Researcher: Which surface of the target, a bacterial NUDIX domain-containing protein, does this nanobody cover?

Target: MIATKACPIVLHSRHGIVHILAFKHPAAGHQLVKGTIEHGESSPEAAIRELCEESGICDAHVVSDLGLWNASYQEQIWSFQLCESGAELPDEWTFETSDDGGHTFAFYWHPLQRDLPEQCHPLFQSALREVRVRIGALTRPA

Starting nanobody: QVQLVESGGGLVQPGRSLRLSCAASGYTLRIALVAWYRQAPGKQRELVASILGSSDIEYADSVKGRFTISRDNGKNTVYLQMNSLKPEDTAVYYCNVPLKNYWGQGTQVTVSS

A model of the two together, with the target as the first chain:
């Protein structure tokens, strides 16, 4: 499989519970950060770029490759990339994008073990469930 | 077979220090959320400290400034440095990986004059 989308994964612990970075799009609902991999760009590079462009987290680096996922949606192959920020992040924030006439994305930390709230395209629910499995598997010994 | 083995507990006088270790086998702790919990007799188990990744650390208010959690990935081990111990810190301390619900057997810490 050849990746077409990069999905940066950022985790945060709150009260002993693992959370994942998610956001609410004003029209399309709850999502994970994801973007198209550009020509000549590696999946890790695309993940870091998309994280910066969509969330404002521009000091992150990849700490683990969580592998490829056939989303079975519009021939998309997602590359999940686990990232860590260089700085402590707020409990929530908004970020204004300049593409498509501008949108304000509302970022928050979502409990990894729960499905995203109801305004959510099935693609992102499936992606979250896949991330949940891969995070669990990654912590097993070789 | 996953095992989490705590060590380093003991009986100490108030004001002294102990370092607890949680060594894992059959499971890599490097990017896991790892937590220390403690349970005193007659009380509910409580979160003491947790570490996720390289720098995502949380402490219970009762231990902030006295306890430090850290990880040595080369030894697949998480530590809890406990300074300025008080009688109220007396408990069995457990290492835990919350996402997998793995628990160690616990190590007793007793702080008494």
């Amino acid at each position: 499989m050849i990746a077409t989308k990069a999905c940066p994964i950022v985790l945060h612990s709150r009260h002993g519970i693992v959370h994942i970075l998610a956001f609410k799009h004003p029209a399309a609902g709850h999502q994970l950060v994801k973007g198209t991999i550009e020509h000549g760009e590696s999946s890790p590079e695309a993940a870091i770029r998309e994280l910066c462009e969509e969330s404002g987290i521009c000091d992150a680096h990849v700490v683990s490759d969580l592998g490829l996922w056939n989303a079975s949606y519009q021939e998309q192959i997602w590359s999940f990339q686990l990232c860590e920020s260089g700085a402590e992040l707020p409990d929530e924030w908004t970020f204004e994008t300049s593409d498509d006439g501008g949108h304000t994305f509302a970022f928050y930390w979502h409990p990894l073990q729960r499905d995203l709230p109801e305004q959510c395209h099935p693609l992102f629910q499936s992606a979250l469930r896949e991330v949940r499995v891969r995070i669990g598997a990654l912590t097993r010994p070789a | 077979q996953v095992q989490l083995v705590e060590s380093g507990g003991g009986l100490v006088q108030p004001g002294r220090s102990l370092r607890l270790s949680c060594a894992a086998s059959g499971y890599t702790l490097r990017i896991a959320l790892v937590a220390w919990y403690r349970q005193a007799p007659g009380k509910q188990r409580e979160l003491v400290a947790s570490i996720l990744g390289s720098s995502d650390i949380e402490y219970a208010d009762s231990v902030k400034g006295r306890f430090t959690i850290s990880r040595d990935n080369g030894k697949n081990t998480v530590y809890l440095q406990m300074n300025s111990l008080k009688p109220e810190d007396t408990a069995v301390y457990y290492c835990n990986v919350p996402l997998k619900n793995y628990w160690g057997q616990g190590t007793q810490v007793t702080v008494s004059s």

Modeller: It covers a hairpin near the N-terminus, neighbouring strands and loops, and the end of the C-terminal helix. Nothing here has been assayed: structures and binding effects alike are model predictions. Numbering is sequential along each chain, with no antibody scheme. Changes are always in the nanobody, and each variant is compared with the reference, the best design so far.

Researcher: What do T28D and I31L do in CDR1?

Modeller: They are predicted to be neutral, so the reference stays. Thr28 touches the target's Thr139 and shares a backbone hydrogen bond with it, whereas Asp28 rests against target Arg140. Leu31 keeps target Leu138 but lacks isoleucine's contacts with Leu82 and Thr139.

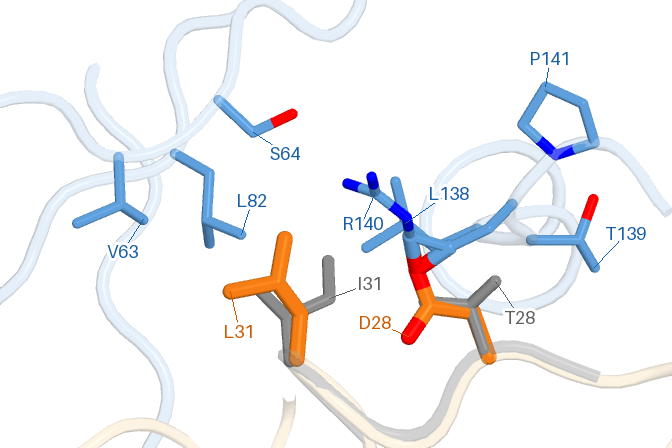
I31L and T28D near target Leu82, Leu138, Thr139 and Arg140, with old side chains gray, new ones orange and target residues blue. Each close-up shows one of several predicted models, with close polar atoms joined by dashes; the text goes by what most predictions agree on, which may be fewer bonds.

Researcher: What about I31F with D56N and E58D in CDR2?

Modeller: That variant is predicted to be strongly deleterious. Phe31 trades target Leu82 and Thr139 for Ser64. Asn56 still hydrogen-bonds to the hairpin, but loses aspartate's charge and its bond to target His12. The shorter Asp58 bonds to the backbone of target His15 but no longer its side chain. Weaker histidine pairing may contribute.

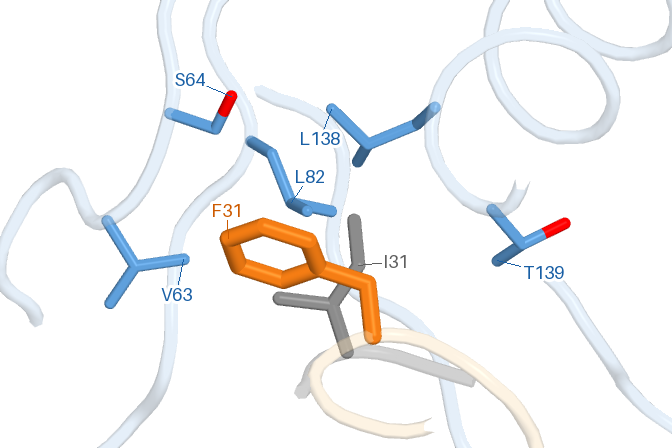
I31F near target Ser64, Leu82, Leu138 and Thr139.

Researcher: And Y27N, I31S and L33Y?

Modeller: These are also predicted to be strongly deleterious, and yield no reliable binding mode. In the reference, Tyr27 and Ile31 lie against the target's helix, while Leu33 covers target Ser13, Gly16, Ile17 and Val18. Small polar replacements could strip hydrophobic contact from the helix, and tyrosine could crowd the hairpin.

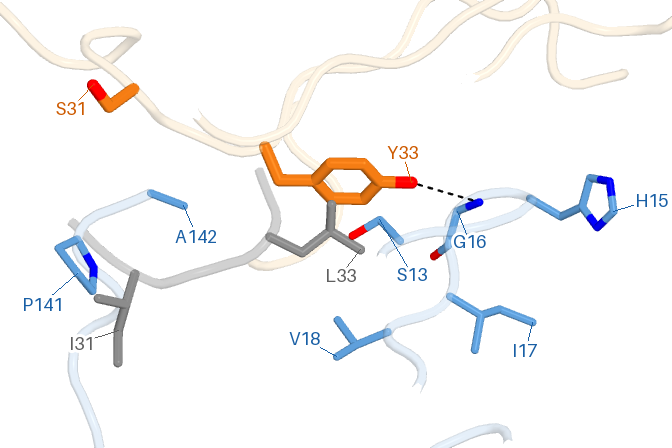
L33Y and I31S with target Ser13, Gly16, Ile17, Val18 and Pro141.

Researcher: How do Y27F, G53N and S55Y fare?

Modeller: The set is predicted to be beneficial and becomes the reference. Phe27 stays against target Thr139 without tyrosine's hydrogen bond. Asn53 meets target Glu84, which glycine only grazes. Ser55 has no stable partner, whereas Tyr55 lies over target Gly86 and Ala87 and bonds to the Gly86 backbone. This added coverage plausibly outweighs the losses, including Ser54's backbone bond to target Glu84.

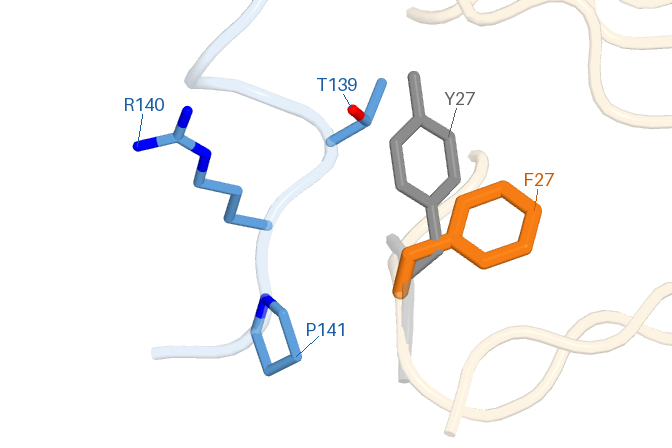
Y27F beside target Thr139, Arg140 and Pro141.

Researcher: What happens with G26T and S50L?

Modeller: The pair is predicted to be highly deleterious, with no dependable placement on the target. Gly26 only brushes target Pro141, and Ser50 hydrogen-bonds to target Ser13. Threonine may restrict the CDR1 backbone, or leucine may be too large beside the hairpin.

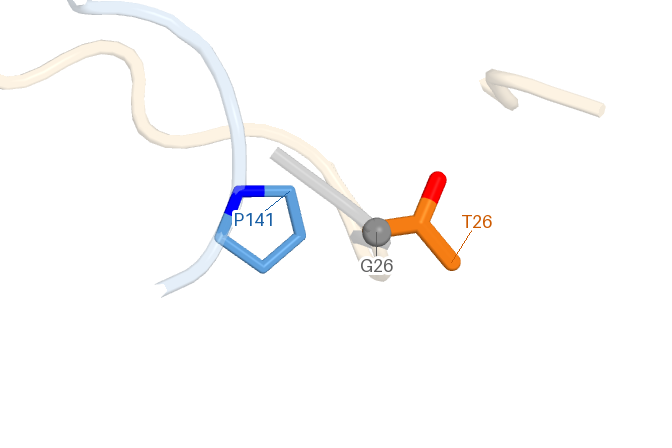
G26T near target Pro141, overlaid on the reference pose.

Researcher: Suppose we take G26K, T28S and L99M?

Modeller: Together they are predicted to be deleterious. Lys26, like glycine, skims target Pro141. Ser28 lacks threonine's hold on target Thr139. In CDR3, Met99 retains target Val18 and Leu112 but exchanges Gln113 for Ile135, and Ser50 loses its bond to target Ser13. No single cause stands out.

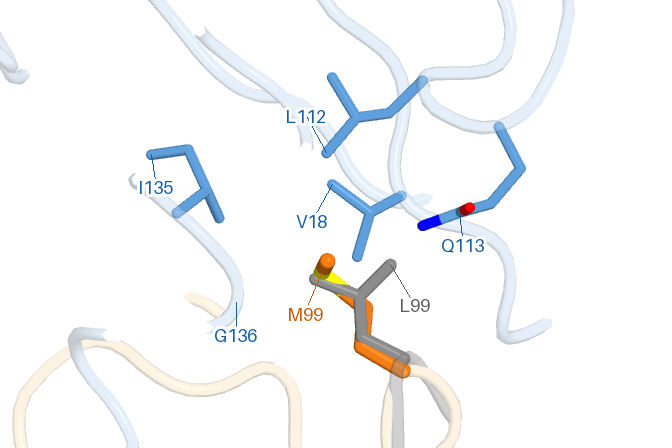
L99M among target Val18, Leu112, Gln113 and Ile135.

Researcher: What do S50A and K100G bring?

Modeller: They are predicted to be beneficial and are carried forward. Ala50 gives up serine's bond to target Ser13, which Glu58 now bonds to. Gly100, like the lysine, hardly meets the helix. Val2 gains target Pro141 and Leu47 gains target Gly16, while Thr28 leaves target Thr139 and Leu99 leaves target Gln113. Trimming these side chains may let the nanobody settle differently.

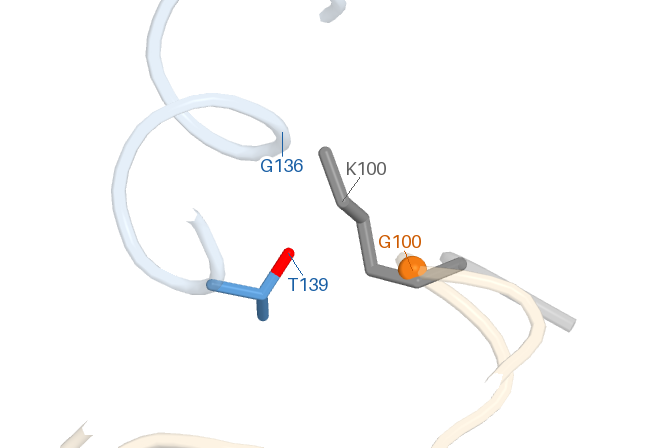
K100G near target Gly136 and Thr139.

Researcher: How about Y55L with D56A?

Modeller: This pairing is predicted to be deleterious. Leu55 covers target Gly86, Ala87 and Glu88, but cannot make tyrosine's backbone bond. Ala56 forfeits aspartate's bonds to target His12 and the Ser13 backbone. Nonpolar contact apparently does not make up for these polar anchors.

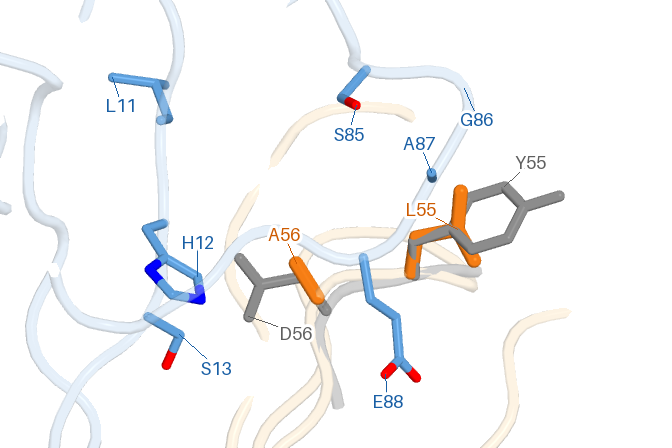
Y55L and D56A near target His12, Ser13, Gly86, Ala87 and Glu88.

Researcher: And the larger rings of Y55W and Y102W?

Modeller: They are predicted to be strongly deleterious. Trp55 reproduces tyrosine's contacts, hydrogen bond included. In CDR3, Trp102 touches target Thr139 and Arg140 but lacks Tyr102's bond to the Thr139 backbone. That makes position 102 the likelier cause, though it is not isolated.

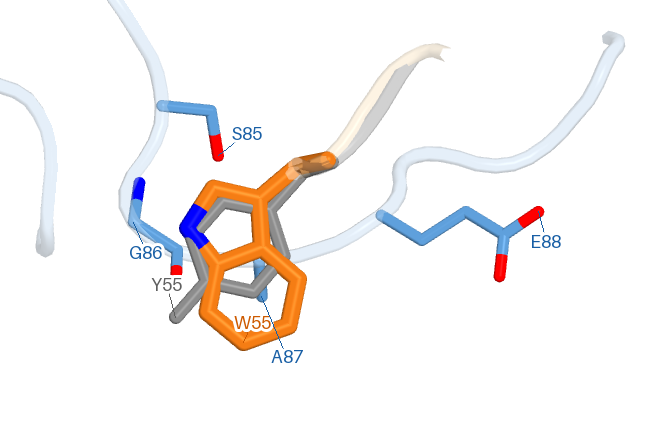
Y55W beside target Gly86, Ala87 and Glu88.

Researcher: What follows from F27T, R30M and L33Q?

Modeller: The combination is predicted to be severely deleterious, and its docking is uncertain. It removes the ring lying on target Thr139 and puts a polar amide where leucine covers target Ile17 and Val18. Either could matter more than replacing Arg30, which scarcely reaches target Val63.

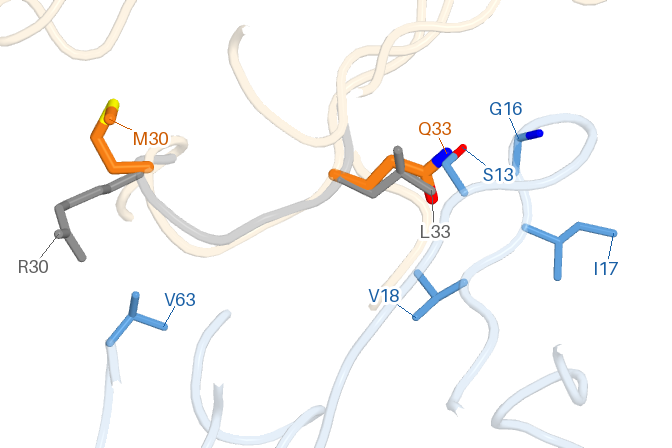
L33Q and R30M near target Ile17, Val18 and Val63, overlaid on the reference pose.

Researcher: What if L99Y accompanies Y102W?

Modeller: Again the effect is predicted to be strongly deleterious. Leu99 sits against target Val18, whereas Tyr99 meets target Gly136 instead. Trp102 only grazes the helix and once more lacks the bond to target Thr139. Both CDR3 positions thus lose their original footing.

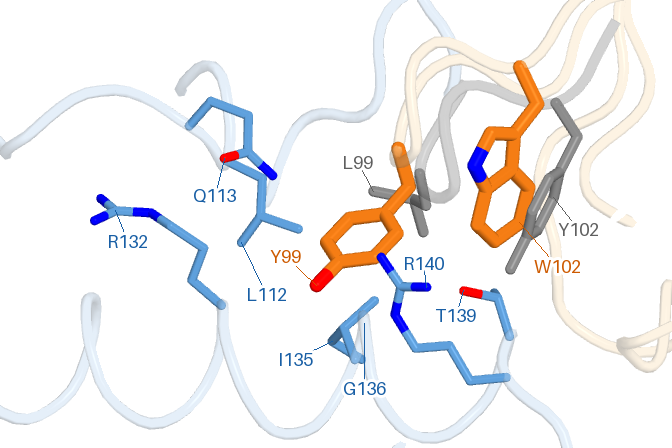
L99Y and Y102W near target Ile135, Gly136, Thr139 and Arg140.

Researcher: How does L33F with Y55S compare?

Modeller: It is predicted to be highly deleterious, leaving no trustworthy pose. Phenylalanine is hydrophobic like leucine, but its rigid ring may fit the hairpin poorly. Serine also removes the ring covering target Gly86 and Ala87, so the causes cannot be separated.

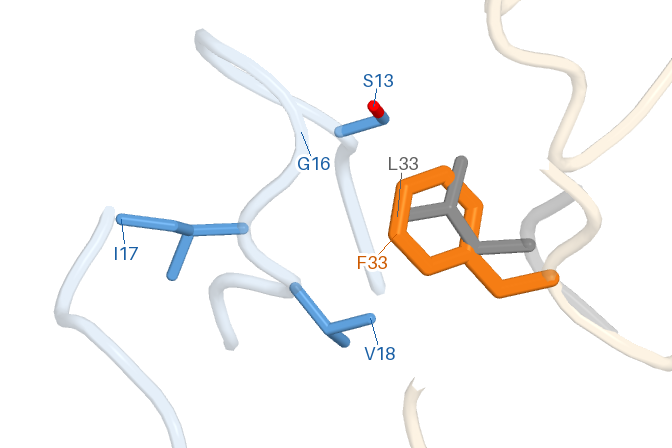
L33F beside target Ser13, Gly16, Ile17 and Val18.

Researcher: What about I31L, L33Y and Y102I?

Modeller: This variant is predicted to be strongly deleterious. Leu31 adds target Val63 to Leu138. Tyr33 bonds to the backbone of target Gly16 but loses Ile17, while Glu58 loses its bonds to target Ser13 and Gly16, suggesting that the ring disturbs its neighbours. Ile102 cannot make tyrosine's bond to target Thr139.

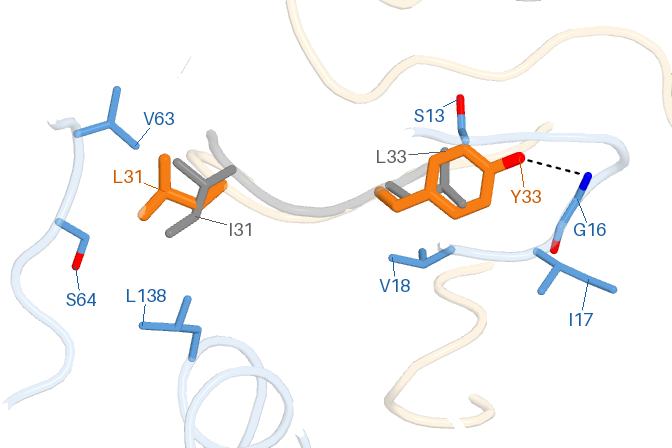
L33Y and I31L near target Gly16, Ile17, Val18, Val63 and Leu138.

Researcher: And T28S with I31L?

Modeller: The pair is predicted to be beneficial and becomes the reference. Thr28 has no stable contact by now, and Ser28 just brushes target Leu138. Leu31 spans target Val63 and Leu138, where isoleucine meets only Leu138. Leucine's branching may suit this hydrophobic patch, although its mixed outcomes in other combinations suggest that context matters.

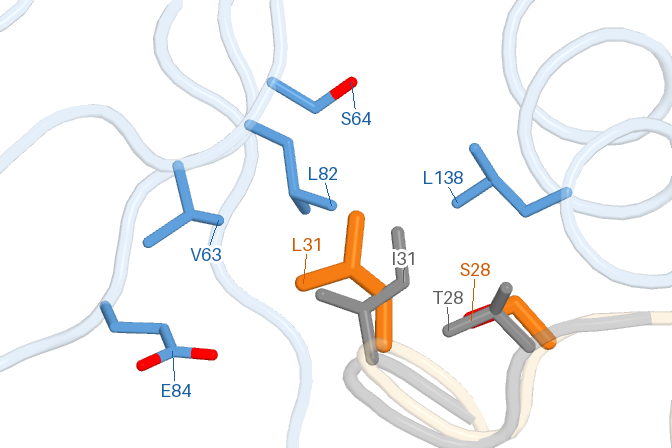
I31L and T28S near target Val63, Leu82 and Leu138.

Researcher: What do S28A and Y55H do?

Modeller: They are predicted to be neutral, and the reference stands. Ala28 skims target Leu138 as serine does. His55 keeps tyrosine's contacts with target Gly86 and Ala87 and the backbone bond, though not the contact with Glu88 that Tyr55 now makes. A smaller hydrogen-bonding ring seems sufficient.

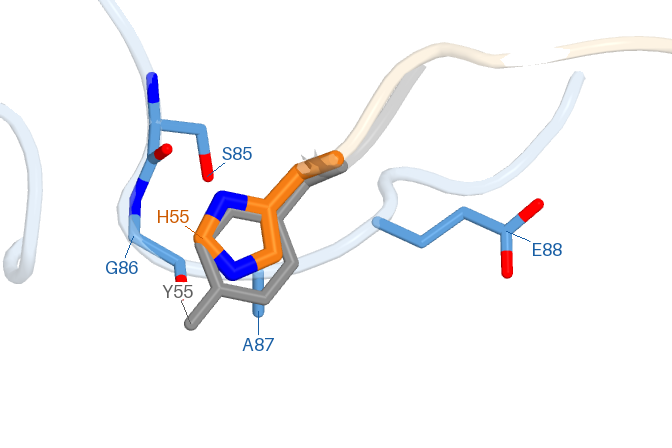
Y55H beside target Gly86, Ala87 and Glu88.

Researcher: Which design comes out best overall?

Modeller: The one carrying Y27F, T28S, I31L, S50A, G53N, S55Y and K100G. It is predicted to bind far better than the start, with a confidently modelled interface.

Final nanobody: QVQLVESGGGLVQPGRSLRLSCAASGFSLRLALVAWYRQAPGKQRELVAAILNSYDIEYADSVKGRFTISRDNGKNTVYLQMNSLKPEDTAVYYCNVPLGNYWGQGTQVTVSS

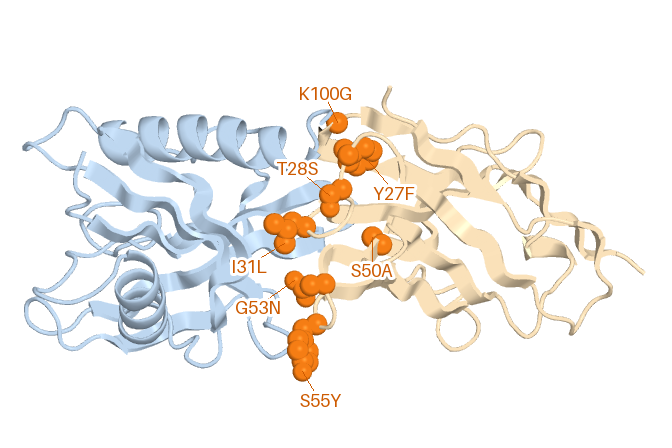
The final complex, with the target pale blue, the nanobody pale orange and side chains that differ from the start as orange spheres.

Researcher: So what does this target want from a binder?

Modeller: On the target's hairpin, the predictions favor Leu33 over Ile17 and Val18, Leu99 against Val18, and the acidic Asp56 and Glu58 bonding to His12, Ser13 and the nearby backbone. At its helix, they favor Phe27 against Thr139, Tyr102 bonding to that residue's backbone, and Leu31 bridging Leu138 and Val63. Its Gly86 loop suits a hydrogen-bonding ring, tyrosine or histidine, at binder position 55, with Asn53 against target Glu84. Small residues suit binder positions 28, 50 and 100.

They disfavor variants with rings or glutamine at binder position 33, bulk at 50, or replacements for Gly26, Asp56, Glu58, Leu99 or Tyr102. Because every change comes with others, each of these preferences remains an inference.